A glutamine on a helix, just beyond a proline-rich loop, marks the site addressed here on a RusA family crossover junction endodeoxyribonuclease from Bacilli. The binder was a 71-residue minibinder. All structures and outcomes below were computed, and none was checked by experiment.

Target sequence: MKLIINEPPIPQSRPRFDSRNKRAYEKSNIKSYKQRIGYAARKEFKKPIERDIPLEIEMKFYIPIPQYLSKVKKNRLTLDKEVEYVTKKPDLDNLLKAILDGLNGIAYFDDGQVAKLKVEKVYSFNPRTEIEILALEEE

Starting binder: DYEFEADRDGDTVEVTATDDDGRTATVEVDGEPDEAVSKDMKLEDGDANVALFNDEVYVYYDNDADVVPLQ

The predicted pose of the binder on its target:
Amino acid sequence: MKLIINEPPIPQSRPRFDSRNKRAYEKSNIKSYKQRIGYAARKEFKKPIERDIPLEIEMKFYIPIPQYLSKVKKNRLTLDKEVEYVTKKPDLDNLLKAILDGLNGIAYFDDGQVAKLKVEKVYSFNPRTEIEILALEEE
Amino acid sequence: DYEFEADRDGDTVEVTATDDDGRTATVEVDGEPDEAVSKDMKLEDGDANVALFNDEVYVYYDNDADVVPLQ
Repeated sequence: MKLIINEPPIPQSRPRFDSRNKRAYEKSNIKSYKQRIGYAARKEFKKPIERDIPLEIEMKFYIPIPQYLSKVKKNRLTLDKEVEYVTKKPDLDNLLKAILDGLNGIAYFDDGQVAKLKVEKVYSFNPRTEIEILALEEE
Repeated sequence: DYEFEADRDGDTVEVTATDDDGRTATVEVDGEPDEAVSKDMKLEDGDANVALFNDEVYVYYDNDADVVPLQ
């Protein structure tokens, strides 16, 4: 099962706790982003994959290219191929967490069903996230 | 914490960050929105990466991303 989120990846942020309780906690942009992930997943999943089925999820994050890289002519060939790995923020673990949260309750009942992850982030002139969900029950 | 604003001025986008004390930092990003370009912006507690996409500005700072509309 494949999904594509056609926008720059947004990382999961840590919760904001105000001093007392309940001060506005998750920013609306990450909340809306996860809702868009869920909407895309609902087109492909009529019901969550069964709880006892282990899953592999593959994610490829396509990160906007900073100008100091894109302005250098020798970098263009690699950048066009979308194979240049990102060694700067946003952090890969925060990126994948946003995806897992957005899929939760839609592609699977609980992210504990995910037994195998393959994730990578690369620079791209076309920022997006490609997601593939595979059941591991078969031989 | 920072608040971000973005204004288009011709072929450039000016992004302004304002901290809790009212101090500001500004960066100009050259490019069209559909080019998916980005640029680093130095802030007191580290760098932000400012990316243009579809009439919005994505600002990656500290493990967060803010999405700011172009004005």

At the start, a binder loop hydrogen-bonded through Ser38 to the backbone of target Ile65 and Gln67. Binder Phe53, Tyr58 and Tyr60 lay against the target loop running from Glu7 to Pro11, while the binder's seventh strand reached target Lys27 and Asn29. Each round made substitutions in the best design so far, the incumbent, and was compared with it.

Round 1 tried A51L, which was predicted to be tolerated, with no real gain. On the binder's fifth strand, alanine had rested on target Pro64, and leucine reached Pro8 as well. Nearby packing on target Glu7, Ile10 and Pro11 was lost, perhaps cancelling the benefit. The starting design remained the incumbent.

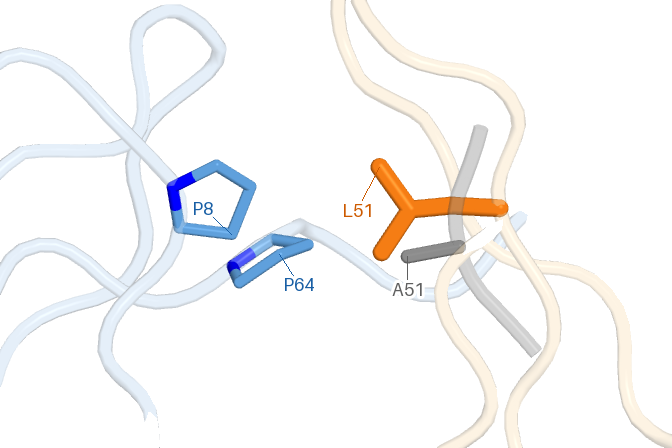
A51L beside target Pro8 and Pro64, with the old side chain gray, the new one orange and target residues blue. Each close-up shows one of several predicted models, with close polar atoms joined by dashes; the description keeps to bonds found in a majority of the models.

In round 2, Y61H+V67I was predicted to leave binding about the same. Binder position 61 made no lasting contact as either residue. On the seventh strand, Ile67 kept valine's contact with target Asn29 and added Ile10, but the pair brought no net benefit and was not kept.

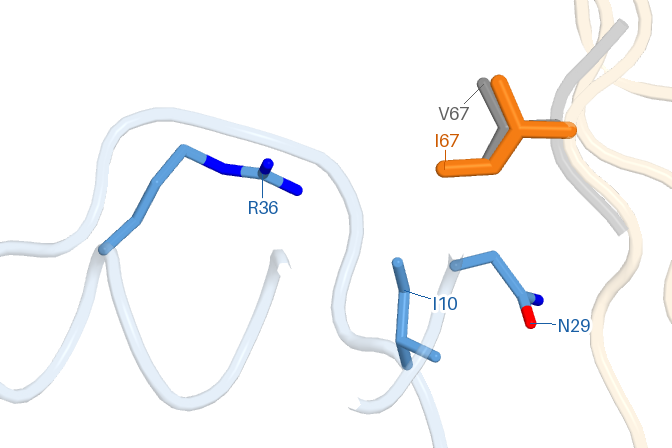
V67I with target Ile10, Asn29 and Arg36.

E35P+N49T, in round 3, was predicted to boost binding and gave a new incumbent. The binder's loop position 35 only grazed target Phe125 before and after, and strand position 49 lost its faint contact with target Pro66. Elsewhere, binder Asp30 and Asp34 formed salt bridges with target Lys71 and Arg76. Proline restricts the backbone and may have settled the loop, although neither substitution was tested alone.

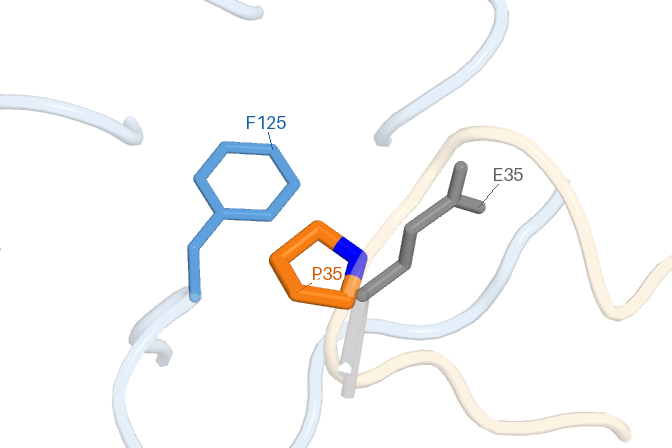
E35P near target Phe125.

Round 4 introduced V37F+D64R and was predicted to diminish binding. In the binder loop, Phe37 extended valine's contact with target Gln67 to Ser70 and Phe125. However, binder Asp64 had been lying against target Ser13 and pairing with Arg16, whereas arginine only brushed Pro11 and Ser13. Reversing a charge beside a basic patch plausibly did harm, though the phenylalanine may have contributed.

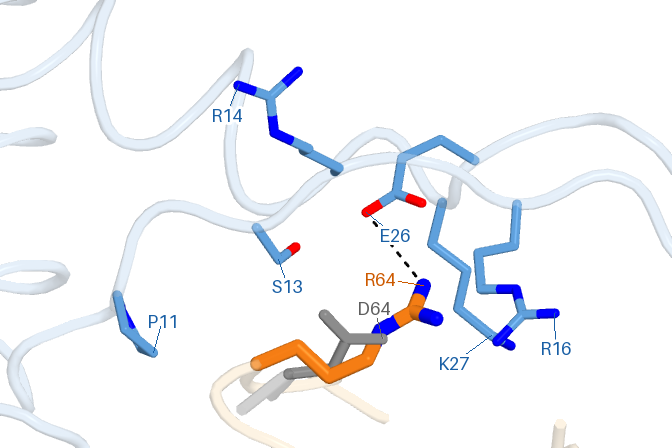
D64R among target Pro11, Ser13, Arg14, Arg16, Glu26 and Lys27.

For round 5, A51G+N63V was predicted to be severely damaging. Binder Ala51 had sat on target Pro64, and loop residue Asn63 had lightly touched a largely polar patch including target Lys89, Asp91 and Asn94. The new complex could not be modelled reliably. Glycine tends to weaken strands and valine lacks asparagine's hydrogen-bonding amide, so either could have been responsible.

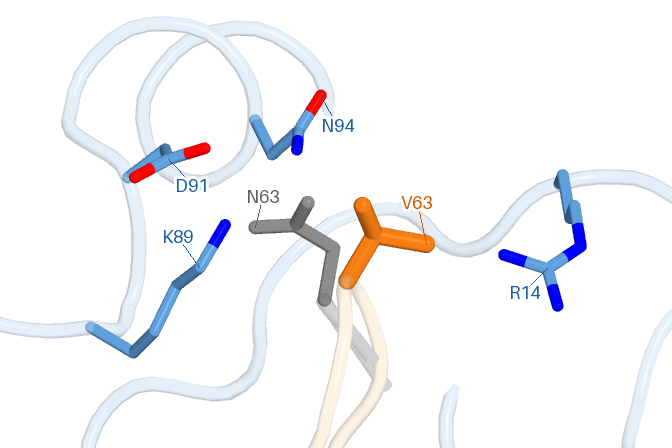
N63V with target Arg14, Lys89, Asp91 and Asn94.

Round 6 combined S38T+A51L+A65V, which was predicted to stabilize the complex and became the incumbent. The hydroxyl of binder Thr38 bonded to the backbone of target Ile65 and Gln67, replacing serine's arrangement along Pro64, Ile65 and Gln67. Binder Leu51 stayed on target Pro64. Binder Val65 kept alanine's contact with target Pro11 and its backbone bond to Asn29, and added packing on Ile10.

Binder Asp40 also engaged target Gln67, while binder Asp30 let go of Gln67 and Lys71. Because A51L had been neutral alone, threonine and valine were the likelier contributors, but their shares could not be separated.

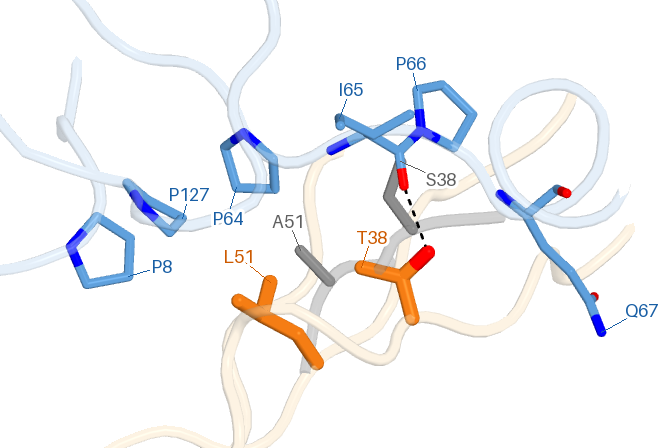
S38T and A51L with target Pro8, Pro64, Ile65, Pro66, Gln67 and Pro127.

P35I+T38I+L51M followed in round 7 and was predicted to destabilize the complex greatly. In the incumbent, binder Pro35 lay on target Pro127, Thr38 bonded to the target backbone, and Leu51 covered target Pro64. No trustworthy arrangement emerged for the variant. Losing the hydroxyl was one plausible cause, but a looser loop or the flexible methionine could also have mattered.

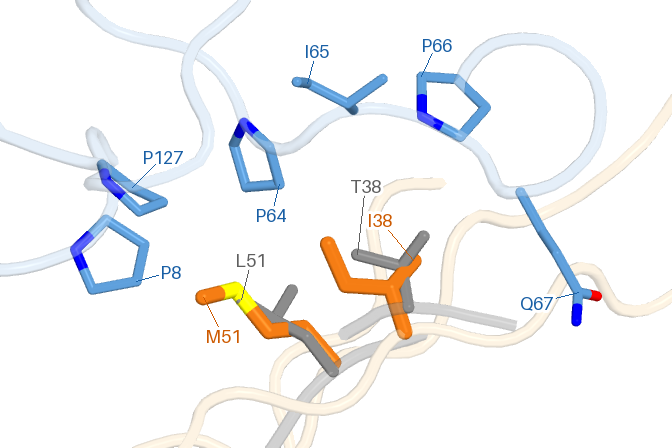
T38I and L51M with target Pro8, Pro64, Ile65, Pro66, Gln67 and Pro127.

Round 8 tested K39Y alone, and it was predicted to be damaging. On the binder's fourth strand, lysine had only skimmed target Gln67, whereas tyrosine pressed against it. Binder Thr38 lost its bonds to the target backbone, and binder Asp40 lost its backbone bond to Gln67. The ring apparently gained packing at the expense of more valuable hydrogen bonds.

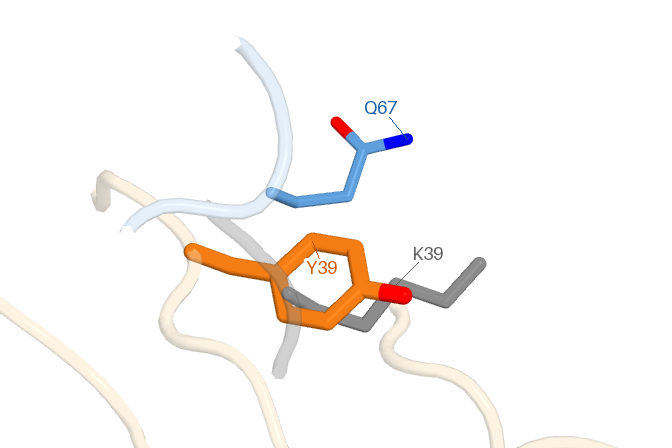
K39Y beside target Gln67.

In round 9, K39Q+F53K was predicted to diminish binding. Binder Gln39 touched target Gln67 as lightly as lysine had. On the fifth strand, Phe53 had covered target Glu7 and Pro8, but lysine made only glancing contact with Pro8, Asn126 and Pro127, and no salt bridge to Glu7. Binder Tyr58 left target Ile10, and binder Asp40 again lost its backbone bond. This patch probably suited a flat ring better than a charged chain.

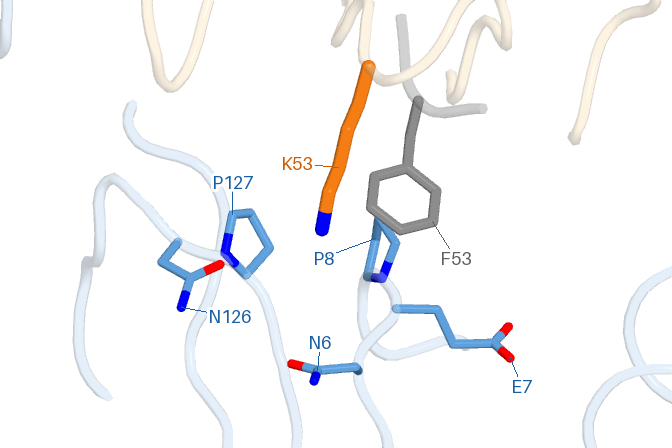
F53K with target Asn6, Glu7, Pro8, Asn126 and Pro127.

V37I, in round 10, was predicted to diminish binding sharply. Neither residue held a steady target contact at this binder loop position, so direct contacts did not explain the result. Nearby, binder Thr38 and Asp40 lost hydrogen bonds to target Gln67 and Tyr68, suggesting that even one extra carbon shifted the loop.

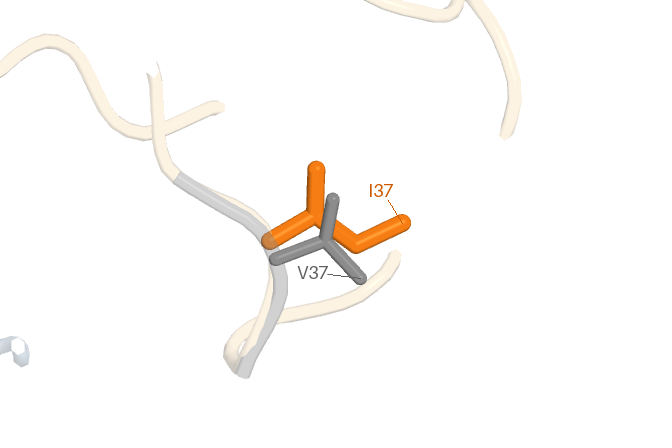
V37I, with no target residue close enough to be drawn.

Round 11 made D40E, which was predicted to be highly damaging. From the fourth strand, binder Asp40 had packed against target Gln67 and bonded to it through its own backbone, while its side chain bonded to the backbone of Gln67 and Tyr68. Glutamate retained only the side-chain bond to Gln67. With the charge unchanged, length was the likely problem: the shorter aspartate seemed to place both its carboxylate and its backbone within reach of the target helix.

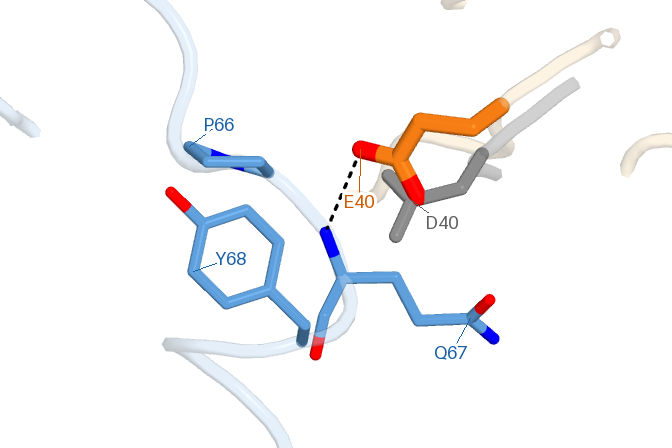
D40E with target Pro66, Gln67 and Tyr68.

With V65N in round 12, the complex was predicted to be strongly destabilized. Asparagine still touched target Pro11 but gave up valine's packing on Ile10 and the backbone bond to Asn29. The preceding binder loop also lost contacts with target Lys89 and Asp91. A polar amide was probably a poor match for this nonpolar surface.

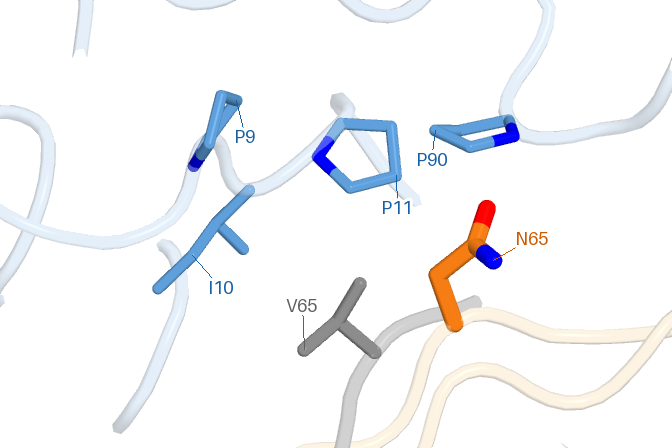
V65N with target Pro9, Ile10, Pro11 and Pro90.

Round 13 paired T38L+D62Y and was predicted to be very damaging. Binder Leu38 lay along target Pro64, Ile65 and Pro66 and made backbone bonds to Ile65 and Gln67, but threonine's side-chain bonds were gone, as were those of binder Asp40. In another binder loop, Tyr62 only grazed target Lys89, with which aspartate had formed a salt bridge. Either loss might have accounted for the decline.

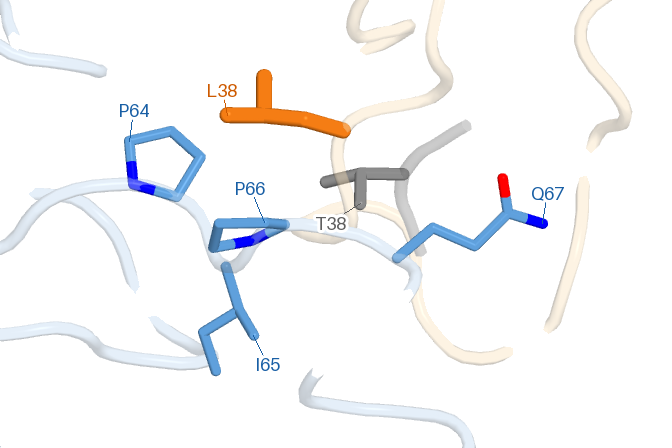
T38L along target Pro64, Ile65, Pro66 and Gln67.

In round 14, V65W was predicted to destabilize the complex severely. Binder Val65 had fitted against target Ile10 and Pro11, but tryptophan yielded no dependable model of the complex. Taken with the alanine and asparagine variants, this suggested that the position needed a side chain both nonpolar and small.

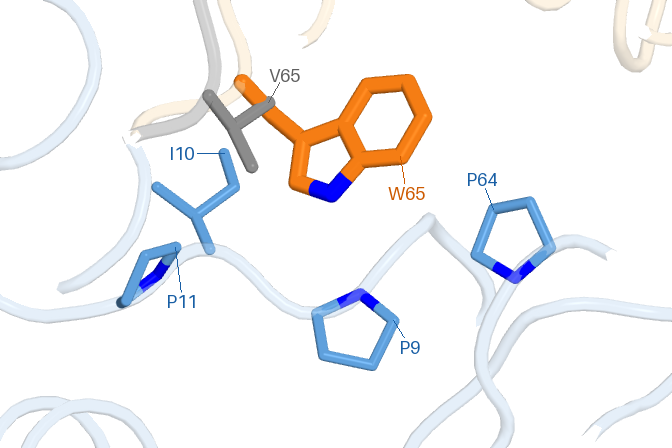
V65W with target Pro9, Ile10, Pro11 and Pro64.

D62G, in round 15, was predicted to be tolerated and left the incumbent in place. Glycine gave up the salt bridge to target Lys89 and merely brushed Lys89 and Pro90. That ion pair therefore seemed dispensable, which made T38L the stronger suspect in round 13, although tyrosine's bulk was not ruled out.

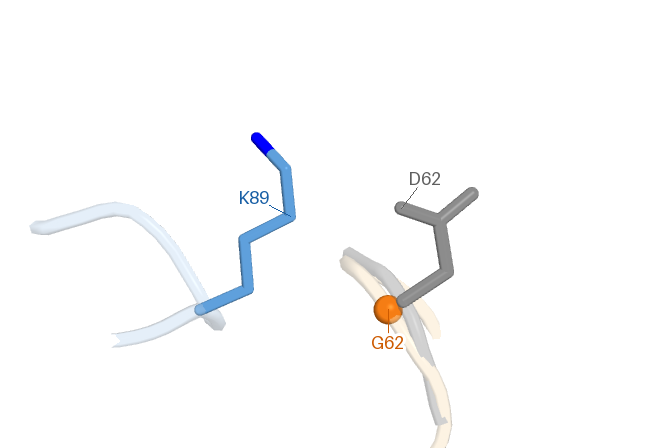
D62G near target Lys89.

Round 16 tried K39Y+D62E, which was predicted to diminish binding. Binder Tyr39 again leaned on target Gln67, and the same hydrogen bonds from binder Thr38 and Asp40 disappeared. Binder Glu62 did not maintain the salt bridge to target Lys89. Since K39Y alone had fared similarly, the tyrosine was probably enough to explain the loss.

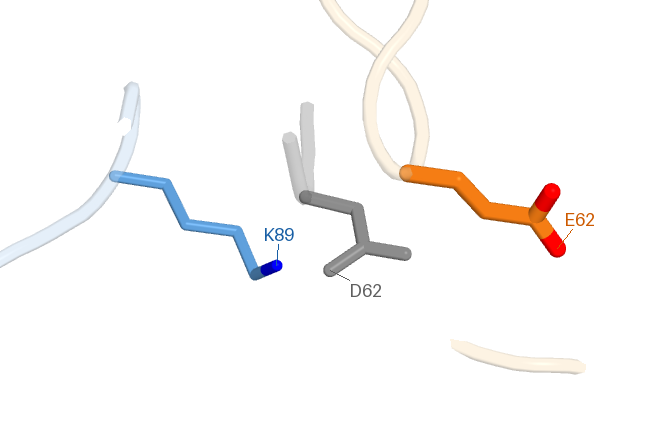
D62E near target Lys89.

In round 17, K42P was predicted to be advantageous and became the incumbent. Neither lysine nor proline made a persistent target contact from this position on the fourth strand. Proline may have stiffened the segment carrying binder Thr38 and Asp40, but the contacts offered no explanation.

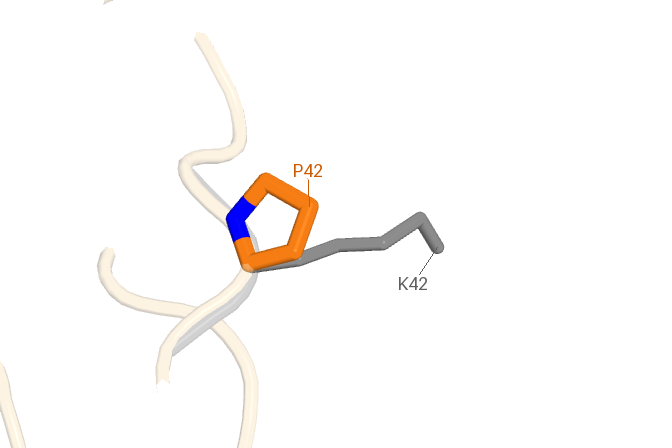
K42P, with no target residue near enough to be drawn.

That design was the best overall, carrying E35P+S38T+K42P+N49T+A51L+A65V. Together these substitutions were predicted to boost binding greatly over the start, with a confidently modelled interface.

Final binder: DYEFEADRDGDTVEVTATDDDGRTATVEVDGEPDPAVTKDMPLEDGDATVLLFNDEVYVYYDNDVDVVPLQ

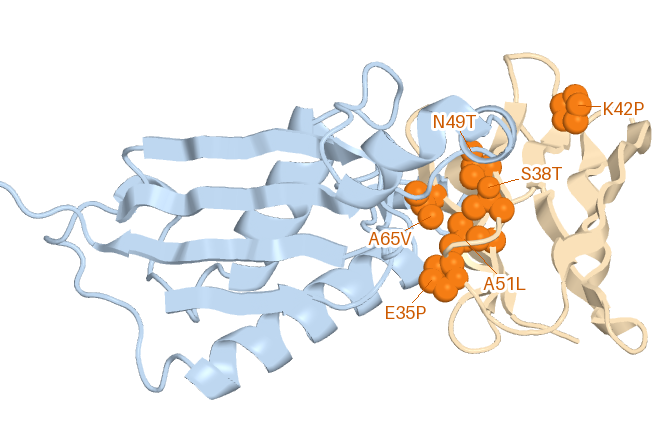
The whole final complex, with the target pale blue, the binder pale orange and the side chains that differ from the start as orange spheres.

For this target, the predictions favored short polar side chains against the backbone from Ile65 to Tyr68: a hydroxyl at binder position 38, threonine in the best design, and aspartate at 40. Against the target's proline-rich loops, they favored a small nonpolar residue such as valine at binder position 65, alanine or leucine at 51, and phenylalanine at 53. Binder Tyr58 and Tyr60 completed that surface and Asp66 paired with target Lys27, though none of these was varied. Binder Asn63 bonded to target Asp91 in the best design, and prolines at binder positions 35 and 42 accompanied predicted gains.

The predictions argued against extra bulk at binder positions 37 and 39, a longer acid at 40, and asparagine or tryptophan at 65. Less certainly, because they were tested only in combinations, they also disfavored a purely nonpolar side chain at 38, lysine at 53 and arginine at 64. The salt bridge to target Lys89 appeared optional, whereas added packing did not make up for disturbing the hydrogen bonds around target Gln67.